Substitutions in a minibinder designed against the toxin CcdB

The binder covered a surface of the toxin CcdB made up of several strands, their neighbouring loops and the largely hydrophobic face of the C-terminal helix. The 77-residue starting design met this surface with an N-terminal loop and two helices. All structures and binding effects described here were computed, and none was measured.

Target sequence: MRCNAPRANGRPSLRRTAPSPTSSPHLLTDQFDVYANVGQNKNIPYVVVVQSKIFDAAPRRVVIPLVRKSTQSPTPSRVTPELTVAGHSVILQPLETTSVPLAVLNKPAGTLKDQGQLIIDALEELFTRSFG

Starting binder sequence: MNSFFNFLLSEEEAEASVVTGFAELAAMMIHRLLKNGGRLSRRERLERIRQIMKRAPMMRQKALSNVREYERAQRRR

Predicted starting complex, target first:
Amino acid sequence: MRCNAPRANGRPSLRRTAPSPTSSPHLLTDQFDVYANVGQNKNIPYVVVVQSKIFDAAPRRVVIPLVRKSTQSPTPSRVTPELTVAGHSVILQPLETTSVPLAVLNKPAGTLKDQGQLIIDALEELFTRSFG
Amino acid sequence: MNSFFNFLLSEEEAEASVVTGFAELAAMMIHRLLKNGGRLSRRERLERIRQIMKRAPMMRQKALSNVREYERAQRRR
């Protein structure tokens, strides 16, 4: 007779796995976290992380720029919704989606989690409408 | 007006970052449909996935074209 369940007796493994990886919360991103843009374009004050947690192993993050709303900014639409970051109006620009190294996301500026559905709806609209 | 590209560090990084960004975005949207498509039926979810797979390269091409136009304009200055 073969014992099939080497841990079926409920015996806890004394080989305690190491504590969770030494995560530094300030080095990880969550979906819809917002970061200040450190680049030279003052019309793009922020970017938002849209990558879901299932891709967290990557050393990069998918971000979408948030353009400052002004009289010269594009008119908001379903694909380019207006959002609020720290009391400021910005416009999501999904066609400018980029992948950036995690290291450039070093100036946290809040979160858009409570507006995340607007972002997801815009991405769904982008992928389903006629291109051009 | 393609002023958005100044977020990127260099011209080579800009194009590679666009290619990688759209591939990752498409993968994320596909995964959402596989895991939870909201009120869509299974058949509707599969059709949306086919659309994403077909359209993602076209969107990438449009985004690359915008980056290249921005790069040309910068060199004229």

Each variant was made from, and compared with, the parent sequence, meaning the best design up to that point. All substitutions were in the binder, and target residues are identified as such.

For predicted binding to the target, L8F with T20D was inconsequential, and the pair was not kept. Loop position 8 made no steady target contact as either leucine or phenylalanine. In helix 1, T20 had rested against target S99, which aspartate only grazed. Binder R55 and M59 also lost some packing near the target's C terminus, at no evident cost.

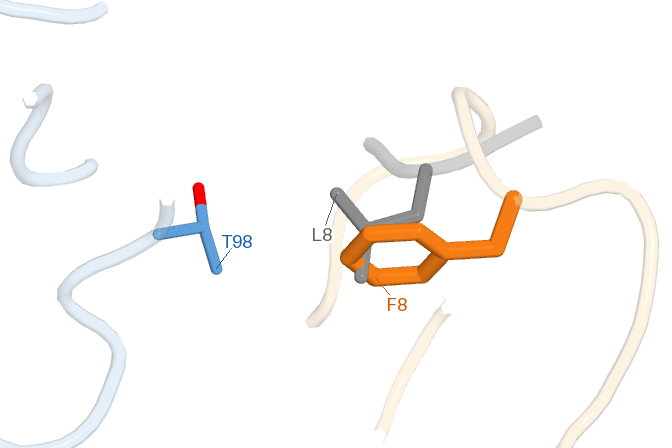
L8F near target T98, with the old side chain in gray, the new one in orange and target residues in blue. In every panel, a dashed line is a polar contact in that particular model; the discussion ignores those that don't recur across predictions.

When M29I and R32E were introduced, predicted binding weakened sharply, and the binder could no longer be placed reliably. In helix 1 of the parent sequence, M29 lay against target L123, E124 and F127, and R32 against target I120. Branched isoleucine may have fitted less well than flexible methionine, and glutamate may have been repelled by target E124, but the two effects were not separated.

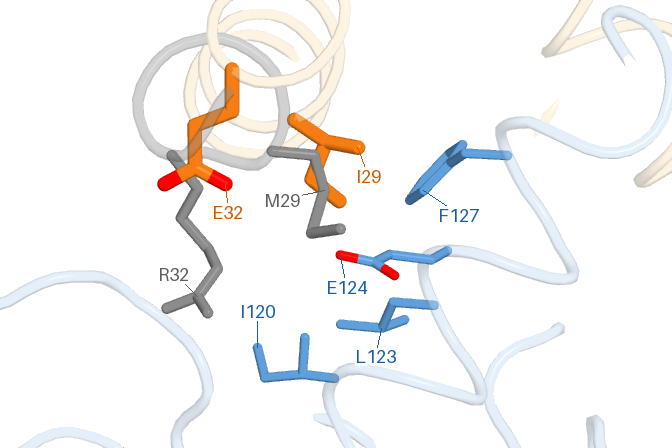
M29I and R32E with target I120, L123, E124 and F127.

Binding-wise, the N6A, T20I and R55N variant was predicted to be improved, and it became the parent sequence. In helix 2, R55 had hydrogen-bonded to the backbone of target L126, F127 and R129. Asparagine kept the bonds to target F127 and R129 and gained packing against target F131. I20 contacted target S99 as threonine had, while A6 gave up only marginal contacts. A shorter polar side chain may have suited the target's exposed backbone, although no substitution was tested alone.

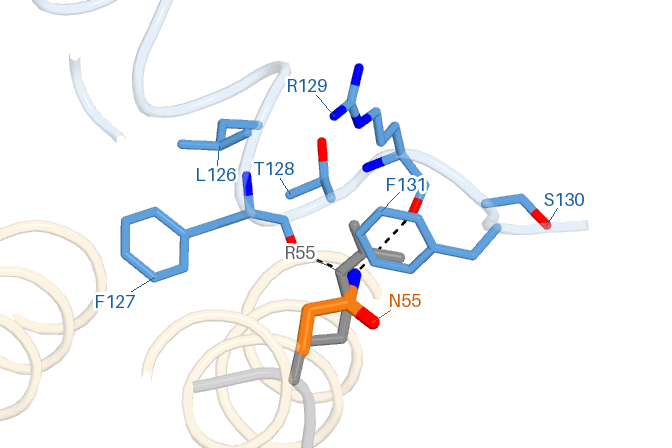
R55N beside target residues L126 to F131.

F4V with A56R was harmful to predicted binding and was discarded. In the loop, valine retained the contacts of F4 with target P65 and T98 but did not reach target I44. In helix 2, A56 had sat against target F127, whereas arginine found no steady partner. Either loss of nonpolar contact could have contributed.

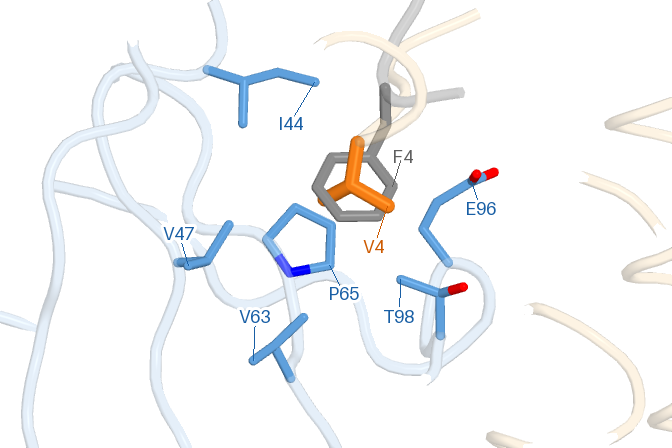
F4V with target residues including I44, P65 and T98.

Introducing G21I and L25K greatly weakened predicted binding and left the binder's position uncertain. L25 in helix 1 had occupied a mostly nonpolar patch formed by target T97, L123 and F127, where burying a lysine charge would probably be costly. G21 had lain close to target V62 and T97 to S99, perhaps with too little room for isoleucine.

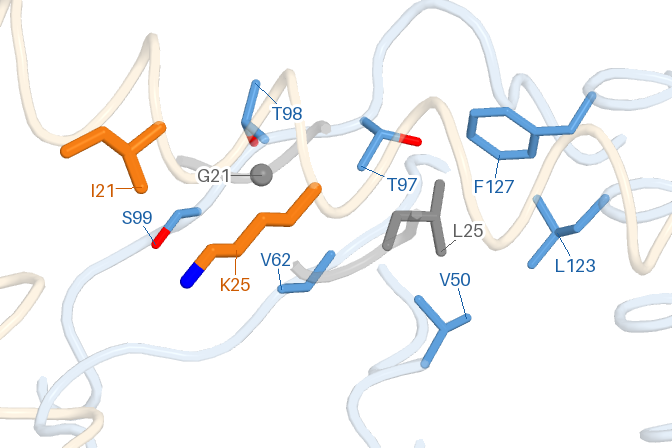
L25K and G21I, laid onto the earlier design's pose, near target V62, T97, L123 and F127.

The E13D, A26P and M28L variant was severely impaired in modelled binding, with no dependable bound arrangement. E13 had made no steady target contact, A26 had skimmed target F127, and M28 had lain against target Q51 and S52. Proline lacks the amide hydrogen needed within a helix, so distortion of helix 1 was a plausible cause, though the other changes could not be excluded.

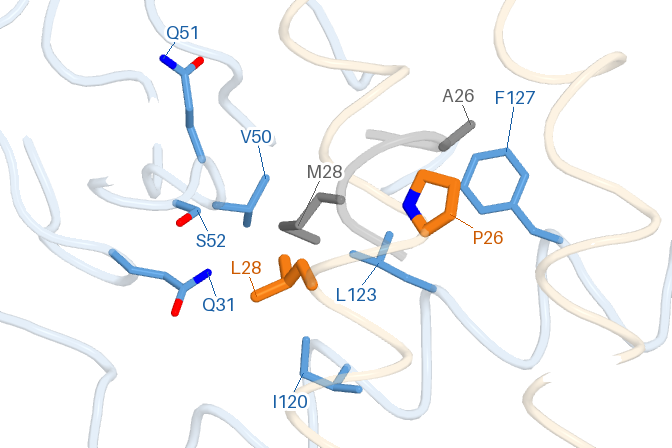
M28L and A26P near target Q51, S52 and F127.

For binding to the target, F4H with I52S was predicted to be very harmful, and no reliable complex emerged. Both substitutions made hydrophobic positions more polar: F4 had contacted target I44, P65 and T98, and I52 in helix 2 had contacted target F127. Serine would be expected to cover much less of that aromatic ring.

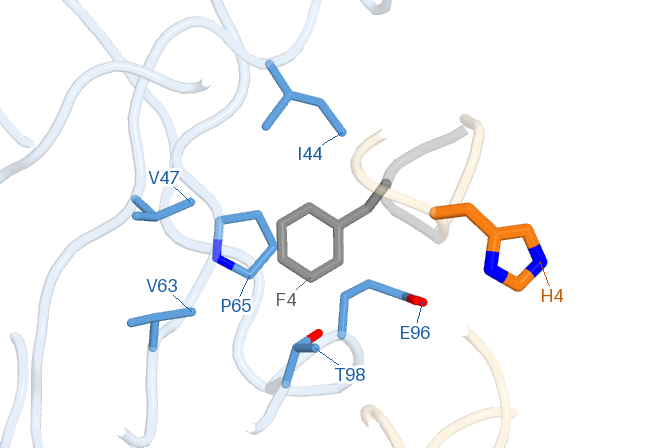
F4H with target residues including I44, P65 and T98.

Once G21A and E24T were introduced, predicted binding improved, and both were carried into the parent sequence. Alanine packed against target V62, T97, T98 and S99, which glycine had only brushed. T24 kept the contact with target V62 and added target Q51 and F55. Elsewhere, binder N66 gained a hydrogen bond to target E96, and binder S17 and I52 gained packing, while binder F22 lost target L95. The added methyl group may have filled a small gap, and uncharged threonine may have suited its partly nonpolar surroundings, but their shares of the gain were unknown.

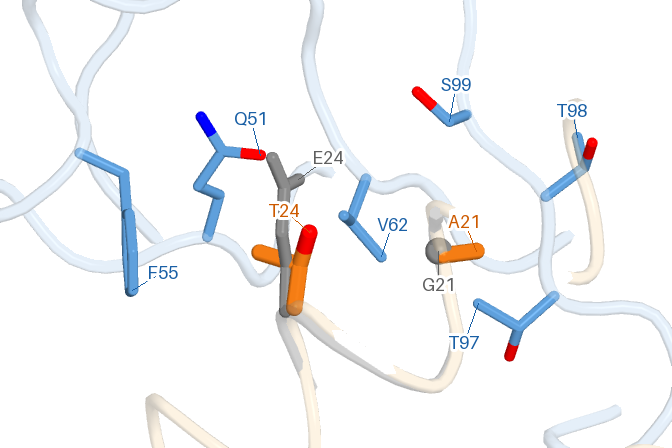
G21A and E24T with target Q51, F55, V62 and T97 to S99.

Binding-wise, the N36Q and M58I variant was predicted to be essentially unchanged and was not retained. Loop position 36 stayed out of the interface, and isoleucine in helix 2 met target F131 as methionine had. An added contact between binder M59 and target F131 brought no clear advantage.

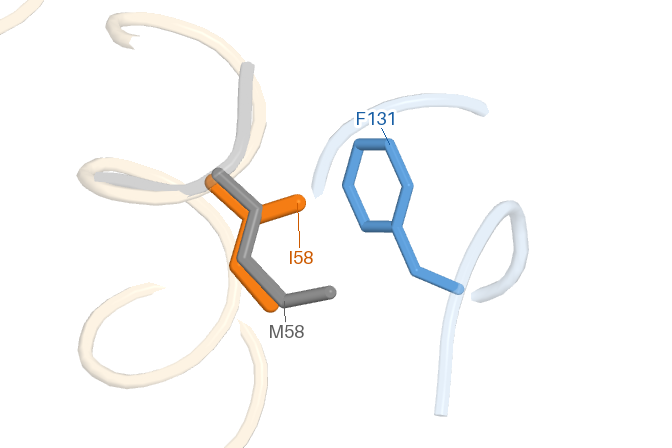
M58I beside target F131.

A21R with N66F was highly detrimental to predicted binding, leaving no trustworthy placement of the binder. Arginine was probably too large for the space that A21 filled against target V62 and T97 to S99. Phenylalanine, meanwhile, could not reproduce the side-chain hydrogen bond from binder N66 to target E96.

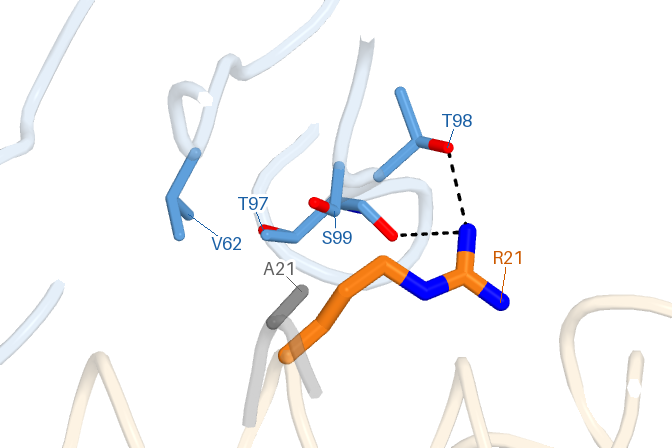
A21R with target V62, T97, T98 and S99.

With F4Y and F22V introduced, predicted binding stayed about the same, as did the parent sequence. F4 had by then settled against target N37, I44, V47 and P65, whereas tyrosine lay against target E96. Position 22 in helix 1 exchanged target T97 for F127. New contacts made by binder L25, A26 and K62 may have offset the losses.

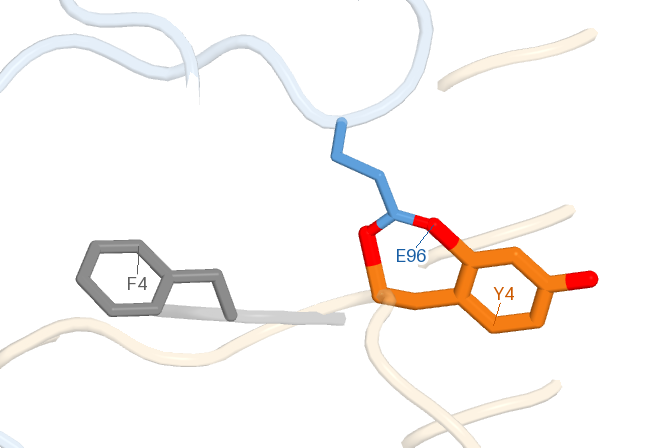
F4Y near target E96, with the old binder laid onto the new pose.

The F4L, R48K and A56P variant was strongly impaired in predicted binding, which the contacts did not explain. Leucine still met target I44, V47 and P65, lysine gained packing against target T128, and proline still touched target F127. Strain from a proline within helix 2 was one possible cause.

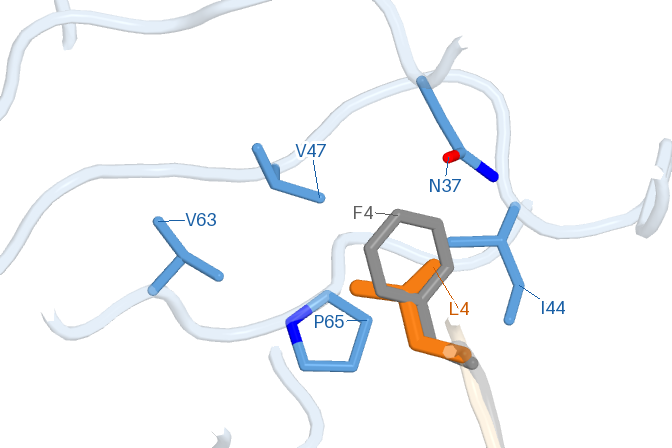
F4L with target N37, I44, V47, V63 and P65.

For predicted binding, N2D with F4H was inconsequential, and neither was kept. Position 2 remained peripheral, near target N41, and histidine lost all the steady contacts of F4. This tolerance suggested that I52S had been the more damaging half of the earlier F4H and I52S pair, although the parent sequence had since changed.

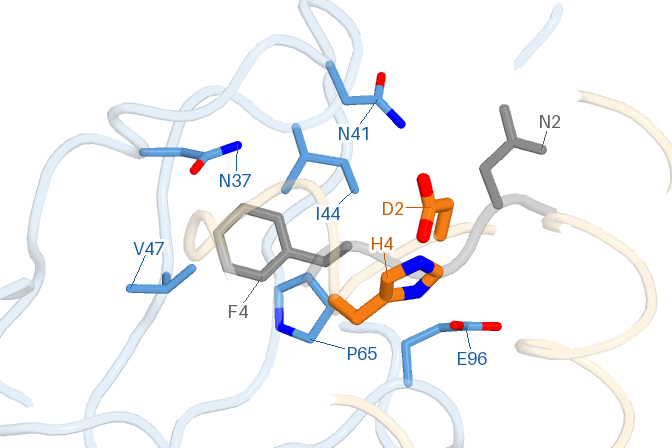
F4H and N2D near target N37, N41, I44, V47 and P65.

Introducing S3D, L8A and Q51H left predicted binding about the same, so the parent sequence stood. In helix 2, histidine kept the contact with target T128 and added a hydrogen bond to its backbone. D3 made only glancing contacts, and A8 lost target G39. Binder S17 and I20 also lost packing against target S99, so gains and losses may have balanced.

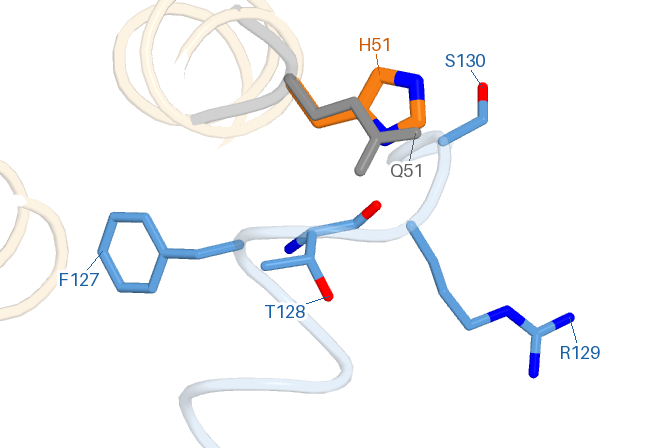
Binder Q51H beside target F127 to S130.

Binding-wise, the S3A, F4Y and A21Y variant was predicted to be impaired. Neither loop residue held a steady target contact. Y21 reached target V50 and V62 but not T97 to S99, and the binder shifted. Despite new packing elsewhere, binder S17 lost its side-chain hydrogen bonds to target R60 and the S99 backbone. Since F4Y had been tolerated before, the bulky ring at position 21 was the likeliest cause.

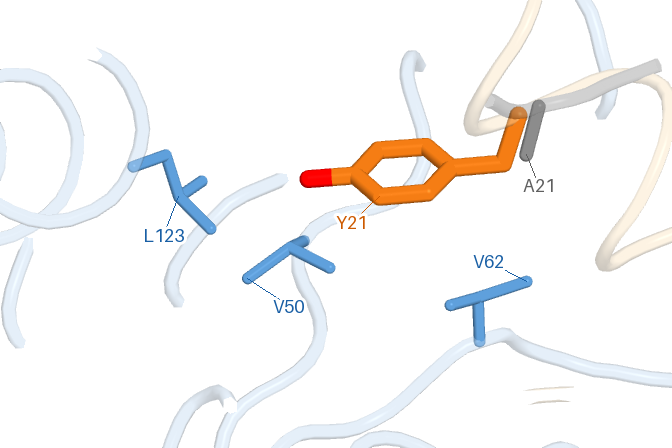
A21Y with target V50, V62 and L123, the old binder laid onto the new pose.

N2K, S3L and F4A together had little consequence for predicted binding and were not adopted. K2 remained marginal, and alanine kept only a faint contact with target I44. L3 settled against target I44 and E96, possibly standing in for the missing ring, or the loop may simply have contributed little.

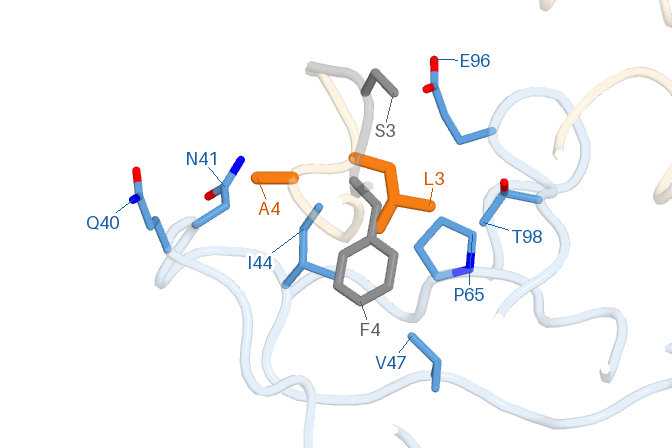
S3L and F4A near target I44, V47, P65 and E96.

When T24M and Q51M were introduced, predicted binding held roughly level, and the parent sequence was retained. M24 contacted target F55 and V62 but lost target Q51, while M51 preserved the contact with target T128. Both positions thus appeared to accept a flexible nonpolar side chain.

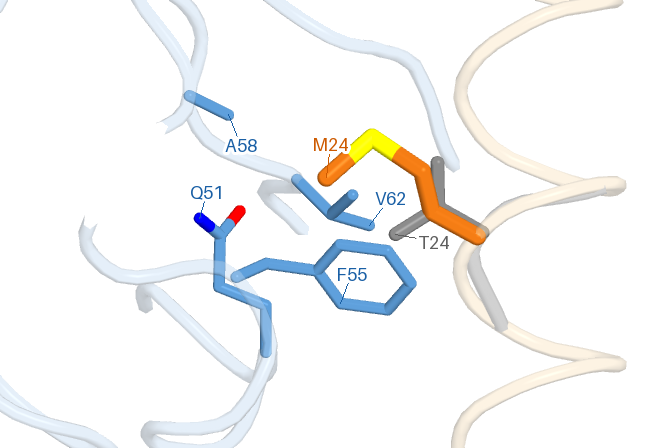
T24M with target Q51, F55, A58 and V62.

The M1F and M29F variant was about unchanged in modelled binding and was not carried forward. F1 only grazed target I44 and E96. F29 kept the contacts with target L123, E124 and F127 and extended to target I120, suggesting room for a ring along this helix but little benefit from one.

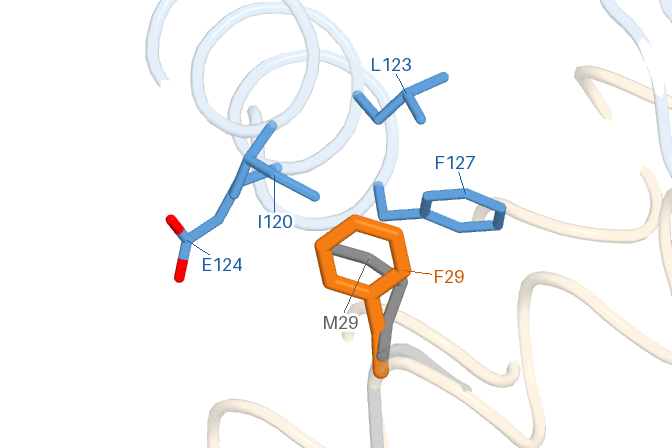
M29F with target I120, L123, E124 and F127.

For binding to the target, the combination of S17D, N55F and N66Y was predicted to be very harmful. D17 formed a salt bridge with target R60 but lost serine's hydrogen bonds to the backbone of target S99. Binder F55 still touched target F127 but lacked asparagine's bonds to the backbone of target F127 and R129, and Y66 lost target E96. A salt bridge between binder R32 and target E124 also disappeared. The new charge pair apparently could not compensate for these combined losses.

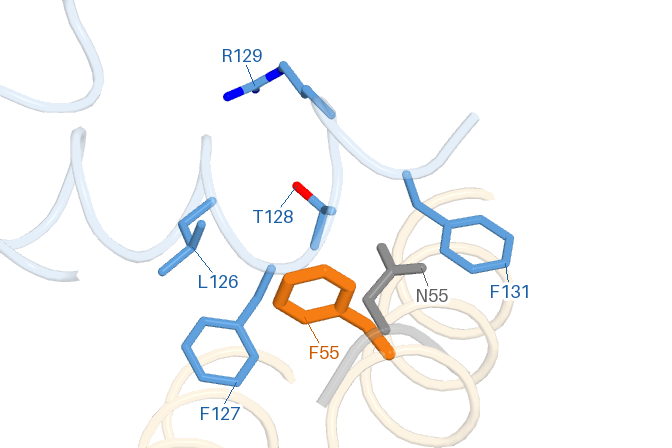
Binder N55F with target L126 to R129 and F131.

The best design overall carried N6A, T20I, G21A, E24T and R55N. It was predicted to bind far better than the starting design, and its interface was modelled with confidence.

Final binder sequence: MNSFFAFLLSEEEAEASVVIAFATLAAMMIHRLLKNGGRLSRRERLERIRQIMKNAPMMRQKALSNVREYERAQRRR

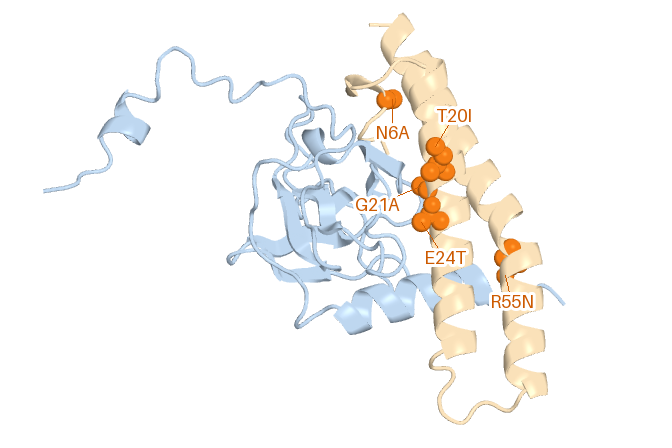
The final complex, with the target in pale blue, the binder in pale orange and side chains that differ from the start as orange spheres.

Taken together, the predictions favored a binder that surrounded target F127 and its neighbours with nonpolar side chains: L25 and M29 from helix 1, and I52, A56 and M59 from helix 2. Phenylalanine was also accepted at position 29. Against the target's strands, they favored alanine at binder position 21 and an uncharged threonine or methionine at 24, with binder M28 covering the adjacent target loop. Short polar side chains supplied the hydrogen bonds: binder S17 to target R60 and S99, binder N55 to the backbone of target F127 and R129, and binder N66 to target E96.

The binder's N-terminal loop tolerated varied side chains. The predictions disfavored variants with proline inside either helix, a bulky residue at 21, a charged or polar residue at 25, 52 or 56, glutamate at 32, or joint replacement of S17, N55 and N66. Because substitutions always came in groups, each of these preferences remained an inference.